# Side-chain replacements in a minibinder against a Janibacter RNA methyltransferase

The target was an RNA methyltransferase from Janibacter.

Target sequence: MAYDEVLARRIRQLLADQPGTTERAMFGGLGFMVEGHLAVAAGSRGALMVRADETDGAHPLLAPMQMRGRTMSGWYETAAGAEIADDVLAELVEMALRRVATLPPKG

Starting binder sequence: PSAEELIETAAGFGADQAAQLDRRSRRRVMRNMRRFARRNPRADFDDYLVAYNDLVNRELRRRAAR

In silico complex, binder last:
Amino acid sequence: MAYDEVLARRIRQLLADQPGTTERAMFGGLGFMVEGHLAVAAGSRGALMVRADETDGAHPLLAPMQMRGRTMSGWYETAAGAEIADDVLAELVEMALRRVATLPPKG
Amino acid sequence: PSAEELIETAAGFGADQAAQLDRRSRRRVMRNMRRFARRNPRADFDDYLVAYNDLVNRELRRRAAR
Repeated sequence: MAYDEVLARRIRQLLADQPGTTERAMFGGLGFMVEGHLAVAAGSRGALMVRADETDGAHPLLAPMQMRGRTMSGWYETAAGAEIADDVLAELVEMALRRVATLPPKG
Repeated sequence: PSAEELIETAAGFGADQAAQLDRRSRRRVMRNMRRFARRNPRADFDDYLVAYNDLVNRELRRRAAR
């Protein structure tokens, strides 16, 4: 058992009506692909990875992902083990969907 | 960000899984990631994550089959 199954199940339910959604096991976690783009991922330690635009990325539960000590624009994560309320998780998933909707489909 | 930075960041995400590989297998993963970067100059970070994940999992499957 490599990823937070409860978190993954909650994300799956939120995406149940989203066309073009697939799942991919990633690094002991589960990535949710929308139109070929990684939108959200449930990490192995309960962290959520979220793709979002910069305005949405200012959300209090999100921190920008780091690349060699520099921030990565467009990619955010919650703290490992963070408890995420249902309405907040829905909000974060919607951020990812808004971001992905601006991108050309990958296939 | 440079291809090297994208590869290093993706590798950070997969470090626990890659630690299960021997040195030869890890070198193969990194060689193939550099090849991926050369062949895909327009790839963004999620493409690097998927590529790294697939390469590490392929090596782990090979190890498990022994």

All structures and binding effects described here were computed, and none was measured in an experiment.

## F45H + D46E + D54F

The variant F45H + D46E + D54F was predicted to bind much more weakly than the starting design, which remained the baseline. All three positions lay in binder helix 3. F45 had rested against target M65, M72 and W75, D46 had formed salt bridges with target R51 and K106, and D54 had paired with target R24. The variant could not be placed reliably on the target, and no single replacement could be blamed.

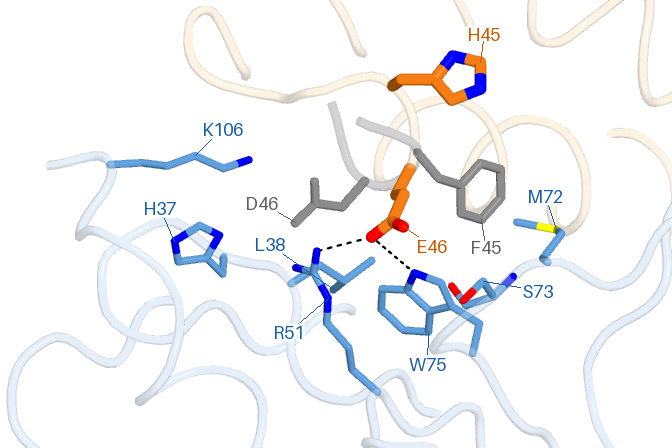
D46E and F45H near target R51, M72, W75 and K106, with old side chains in gray, new ones in orange and target residues in blue. Each close-up shows one of several predicted models, with close polar atoms joined by dashes; the text goes by what most predictions agree on, which may be fewer bonds.

## L49I

With L49I, the binder was predicted to bind more weakly, so leucine stayed. In helix 3, L49 had touched target F27. Isoleucine kept that contact and added target M26, but binder P1 and E5 lost their packing around target M67. Branching closer to the backbone may have altered how the helices sat on the target.

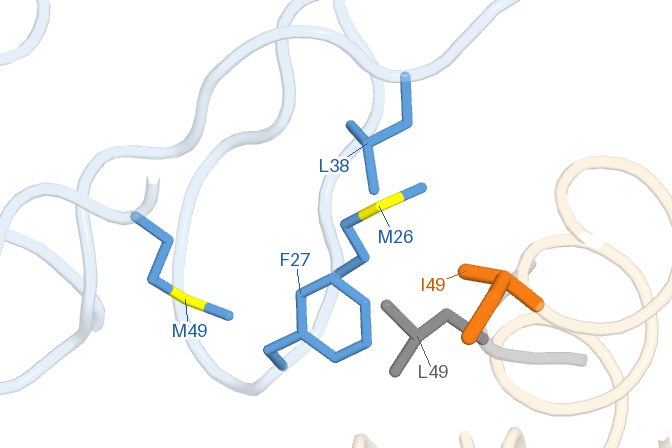
L49I beside target M26, F27, L38 and M49.

## N53D

The N53D variant was predicted to bind more tightly and became the baseline. This helix 3 asparagine had hydrogen-bonded to the backbone of target A25 and F27. Aspartate gave up those bonds, stayed against target M26 and F27, and formed a salt bridge with target R24. The added charge pairing probably accounted for the gain in this setting.

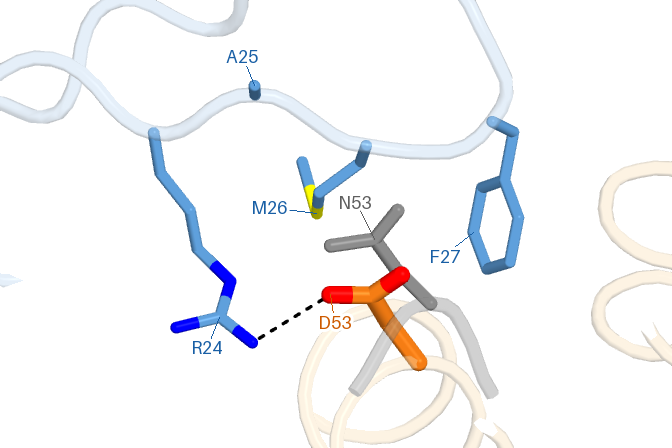
N53D with target R24, A25, M26 and F27.

## Q20K

Q20K left predicted binding essentially unchanged and was not kept. Neither side chain at this helix 1 position made a lasting contact with the target, which may explain why the new charge mattered little. Binder Q17 lost its packing against target F27 without evident cost.

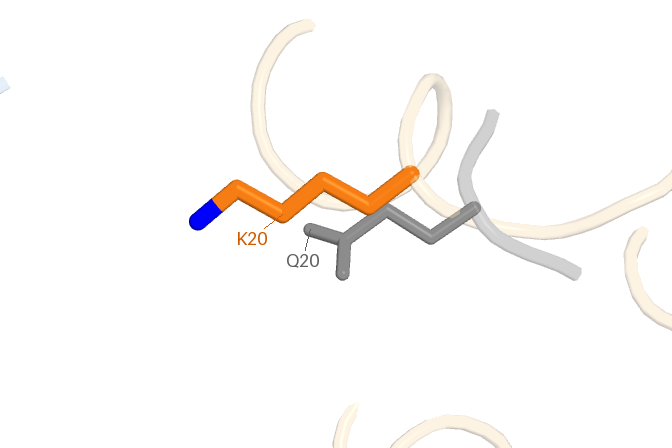
Q20K, with no target residue near enough to be shown.

## E5K + A10D + F13Q

Much weaker binding was predicted for E5K + A10D + F13Q, and the baseline stood. In helix 1, E5 had paired with target R70, A10 had grazed target F27, and F13 had nestled against target F27, M49 and M65. No dependable bound arrangement emerged for the variant. Reversing a charge, putting an acid beside an aromatic ring and removing a hydrophobic side chain could each have contributed.

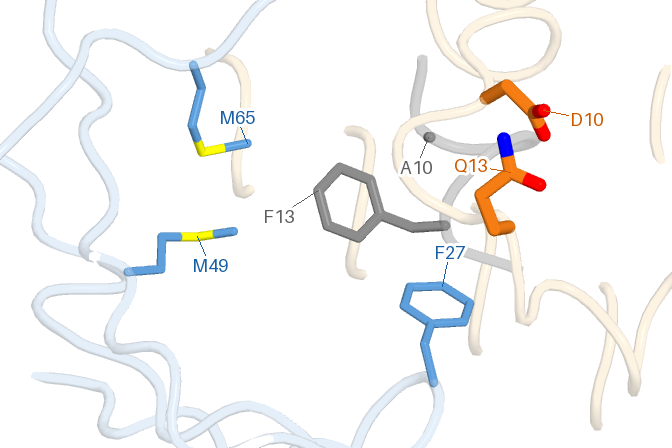
F13Q and A10D overlaid on the earlier design's pose, near target F27, M49 and M65.

## D46N

The D46N variant was predicted to bind much more weakly and was set aside. Binder D46 had bridged target R51 and K106 while lying against target L38 and W75. Asparagine kept a hydrogen bond to the target L38 backbone and reached target M33 and G36, but made neither salt bridge. Binder D44 also switched from target R51 to K106. Because the two side chains are nearly equal in size, the result pointed to a need for negative charge at position 46.

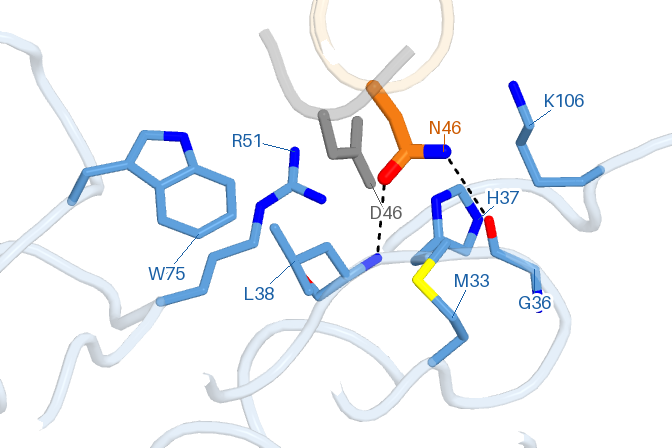
D46N among target M33, G36, L38, R51 and K106.

## F13R + D46A + D53P

F13R + D46A + D53P was also predicted to bind much more weakly, leaving the baseline in place. Binder R13 traded hydrophobic contacts for a salt bridge with target E77, and A46 retained only packing against target L38. Binder P53 still touched target M26 and F27 but could not pair with R24, and proline tends to disturb helices. The lost charge at position 46 was a plausible contributor, given D46N, although the three effects were not separated.

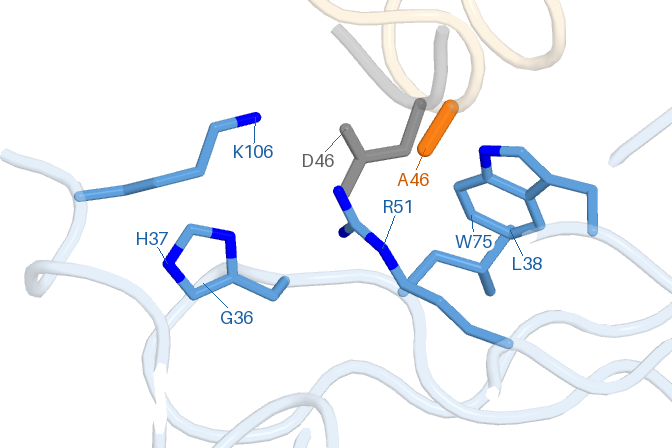
D46A with target L38, R51, W75 and K106.

## T9Y + G12L + F45L

The variant T9Y + G12L + F45L was predicted to bind much more tightly, and all three replacements entered the baseline. In helix 1, T9 had only skimmed the target, whereas Y9 lay against target M72 and W75 and hydrogen-bonded to the S73 backbone. Binder G12 had lacked a stable contact, while L12 reached target R68, R70 and M72. Leucine can pack against both methionine and the aliphatic part of arginine, and it favors a helix more than glycine does.

In helix 3, F45 had contacted target M72 and W75, but the smaller L45 only brushed target R51 and W75. The binder shifted, bringing its F13 onto target M72 and W75 and its A15 backbone into a hydrogen bond with target R68, while its P1 and E5 lost contacts. This variant alone could not assign the gain to any one replacement.

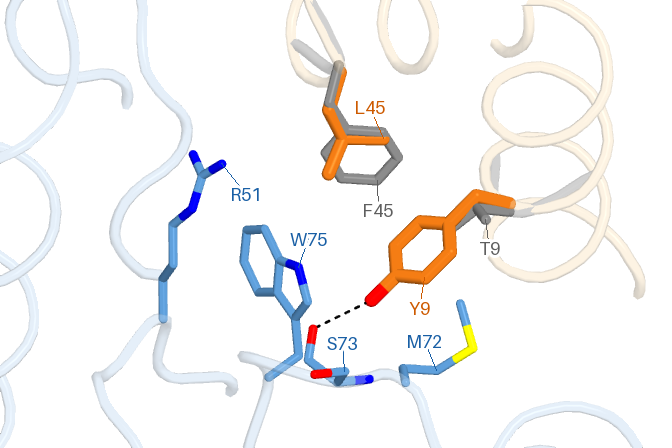
T9Y and F45L near target R51, M72, S73 and W75, with the old binder overlaid on the new pose.

## L12M + Q17V + L49E

With L12M + Q17V + L49E, the binder was predicted to bind much more weakly, and none was retained. Binder L12 had contacted target R68, R70 and M72. Binder Q17 and L49 had both touched target F27, with Q17 also bonding to its backbone. The variant's placement was too uncertain to define new contacts. Valine's inability to make that hydrogen bond and glutamate's charge beside the ring were possible causes.

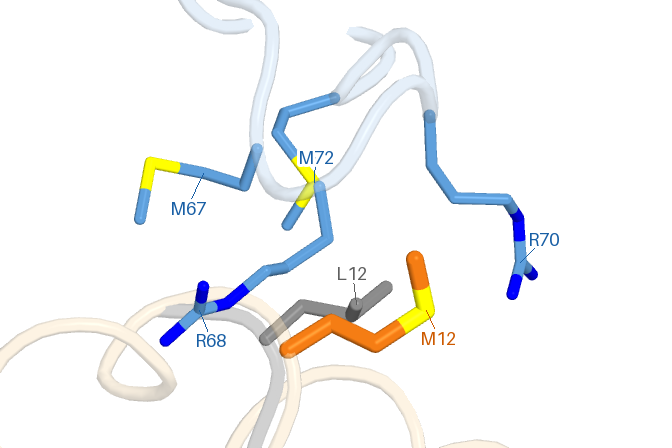
L12M overlaid on the earlier design's pose, beside target M67, R68, R70 and M72.

## Y9T

The reversion Y9T was predicted to bind more tightly and became the baseline. Threonine gave up tyrosine's contacts with target W75 and S73 and only grazed target M72, so the contacts did not explain the improvement. The result suggested that the earlier gain had come from G12L, F45L or both.

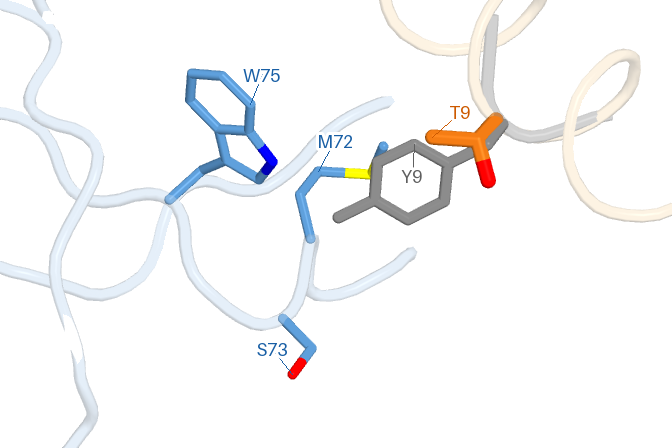
Y9T next to target M72, S73 and W75.

## L49A

Weaker binding was predicted for L49A, and leucine was retained. Alanine still touched target F27, and binder D53 regained a salt bridge with target R24 that the baseline by then lacked. Together with L49I, this suggested that both the size and the shape of leucine suited the site.

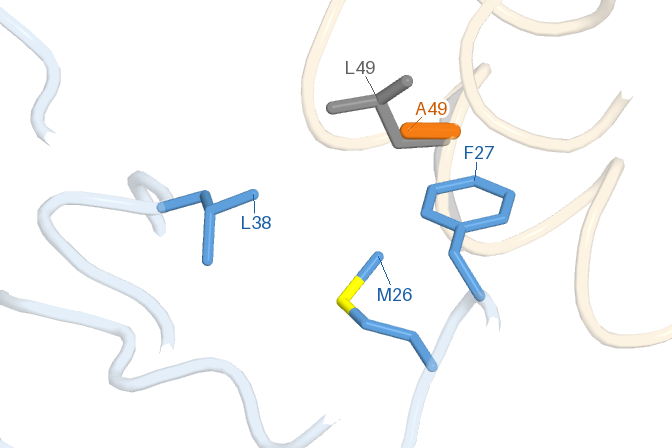
L49A near target M26, F27 and L38.

## D53N

The D53N variant was predicted to bind about as tightly as the baseline, which kept aspartate. Both residues lay against target M26 and F27 and bonded to the F27 backbone, and asparagine added a bond to the target A25 backbone. Aspartate's earlier advantage may have faded because it no longer paired with target R24 in this baseline.

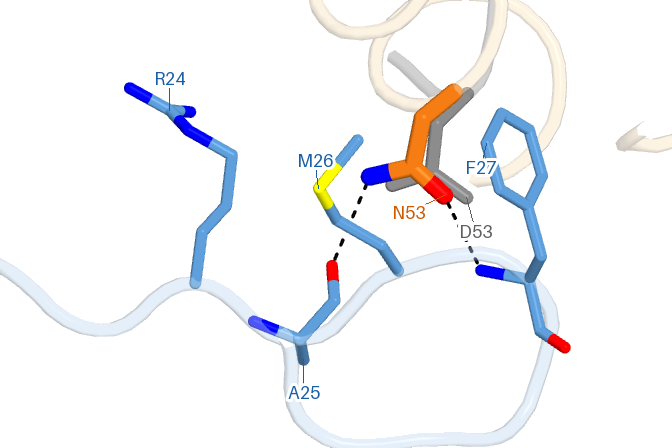
D53N alongside target R24, A25, M26 and F27.

## D16E

D16E made little difference to predicted binding and was not adopted. In helix 1, D16 had formed a salt bridge with target R68. The longer glutamate held no stable contact, and binder A15 lost its backbone bond to the same arginine. These polar contacts therefore appeared dispensable.

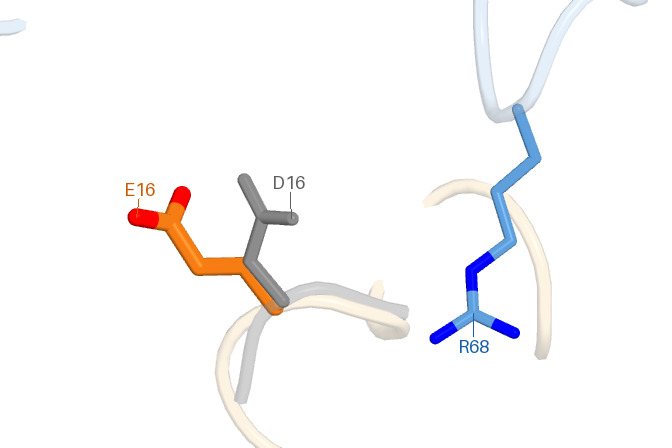
D16E beside target R68.

## F13L

The F13L variant was predicted to bind much more weakly, so phenylalanine stayed. From helix 1, its ring had spanned target F27, M65, M72 and W75, of which leucine reached only F27 and M72. Binder A15 and D16 also lost their bonds to target R68, but similar losses had been tolerated with D16E. Poorer coverage of the aromatic and methionine patch was thus the likelier cause.

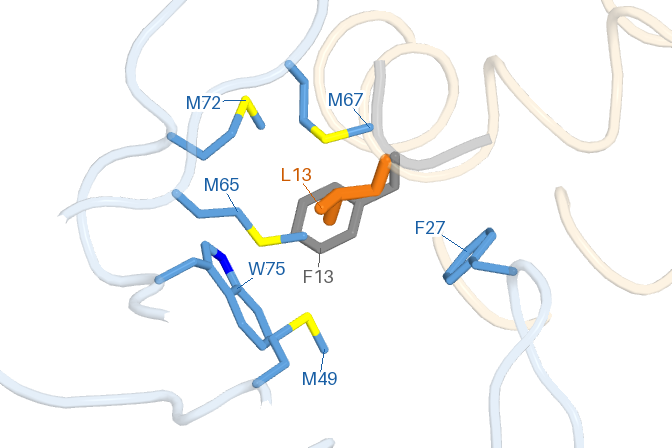
F13L among target F27, M65, M72 and W75.

## V50I

Predicted binding was about the same with V50I, and valine was kept. Both side chains rested against target R24 from helix 3, and the extra methyl group found no new partner.

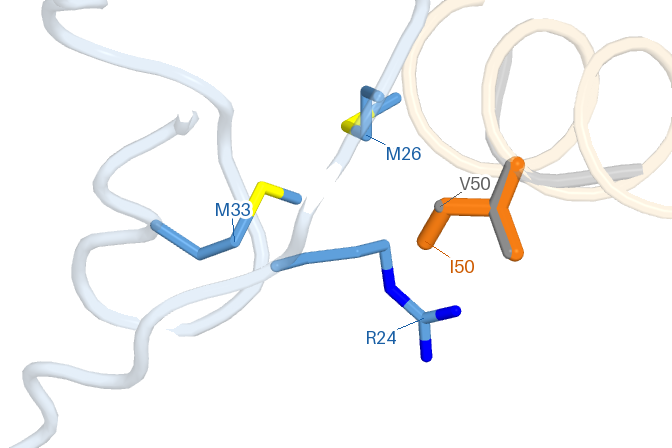
V50I with target R24, M26 and M33.

## A15I + V50N + D53W

The combination A15I + V50N + D53W was predicted to bind much more weakly and was dropped. Binder I15 still touched target R68 but lacked alanine's backbone bond, and N50 made only glancing contacts where valine had rested on target R24. Binder W53 lay against target R24, M26 and L38, giving up aspartate's contacts with F27. Binder F13 and Q17 also lost interactions with target F27, suggesting that one or more replacements had disturbed the fit around that ring.

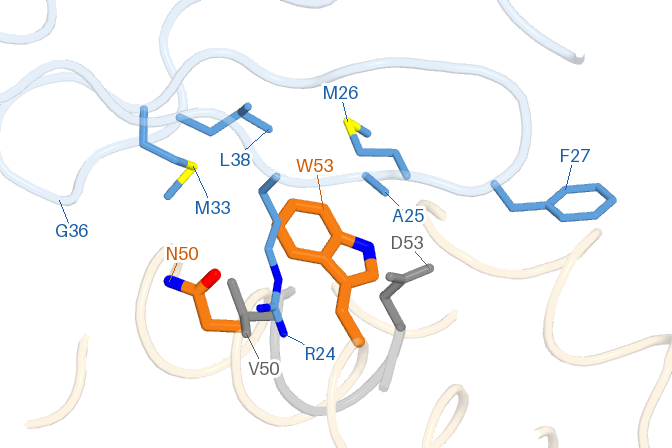
D53W and V50N near target R24, M26, F27, M33 and L38.

## D53F

With D53F, predicted binding was essentially unchanged, and the baseline stood. Phenylalanine lost the backbone hydrogen bond but kept the packing against target M26 and F27. Binder L49 lost contact with target F27, while binder Q17, V50 and N57 gained contacts with target G28, M33 and A25, respectively. Position 53 apparently did not require a charge here.

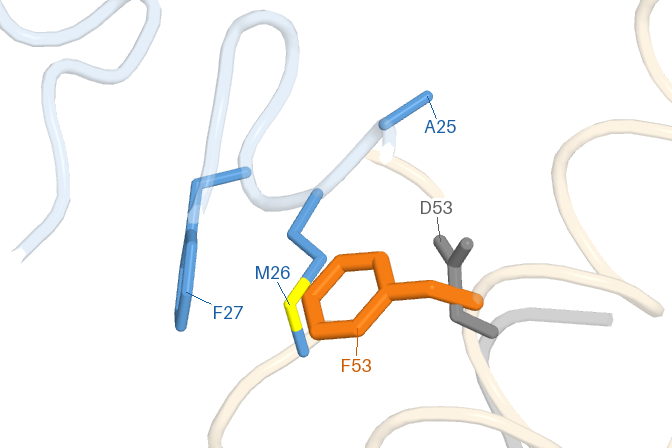
D53F beside target A25, M26 and F27.

## D53L

The D53L variant was predicted to bind much more weakly and was not kept. Leucine touched target R24 and M26 but lost both of aspartate's interactions with target F27. Binder F13 gained contacts, while binder A15 and D16 let go of target R68. Since phenylalanine had been tolerated, hydrophobicity alone was an unlikely cause. Contact with target F27, shared by aspartate, asparagine and phenylalanine, may have mattered more.

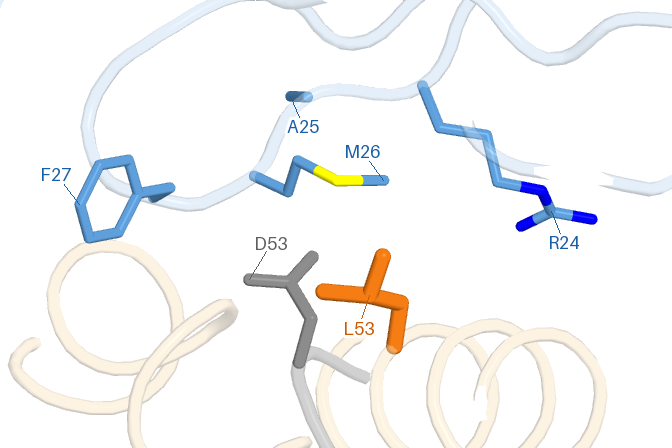
D53L with target R24, A25, M26 and F27.

## G12L + F45L + N53D

The best design of the series carried G12L + F45L + N53D. It was predicted to bind much more tightly than the starting design, and its interface was modelled with confidence.

Final binder sequence: PSAEELIETAALFGADQAAQLDRRSRRRVMRNMRRFARRNPRADLDDYLVAYDDLVNRELRRRAAR

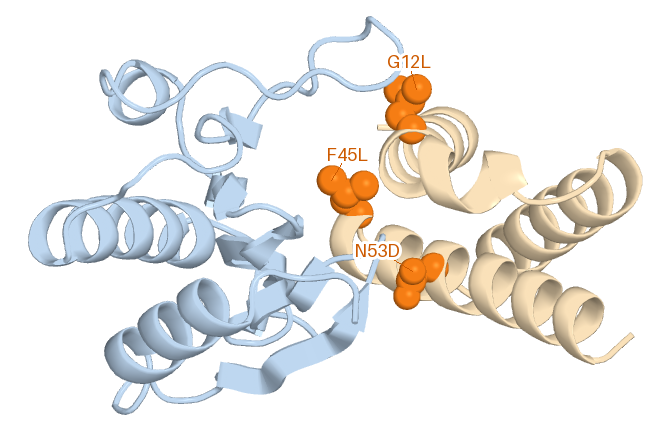
The final complex, with the target in pale blue, the binder in pale orange and side chains that differ from the start as orange spheres.

## What the target wants from a binder

The predictions favored a hydrophobic center flanked by acidic residues. At the center, binder position 13 did best with phenylalanine, covering target F27, M65, M72 and W75, and position 49 with leucine against target F27. Leucines at binder positions 12 and 45 were favored as a pair, though their separate contributions remained unknown.

Among the acids, binder D46, facing target R51, had the clearest support. Binder D44 and D47 paired with target K106, and binder D54 with target R24, but none was tested alone. Position 53 accepted aspartate, asparagine or phenylalanine, each lying against target M26 and F27, and positions 16, 20 and 50 tolerated the single replacements tried.

The predictions argued against neutralizing binder D46, reducing F13 to leucine, shortening or rebranching L49, and placing leucine at position 53. They also showed that added contacts need not help, since threonine was favored over the more extensively engaged tyrosine at position 9.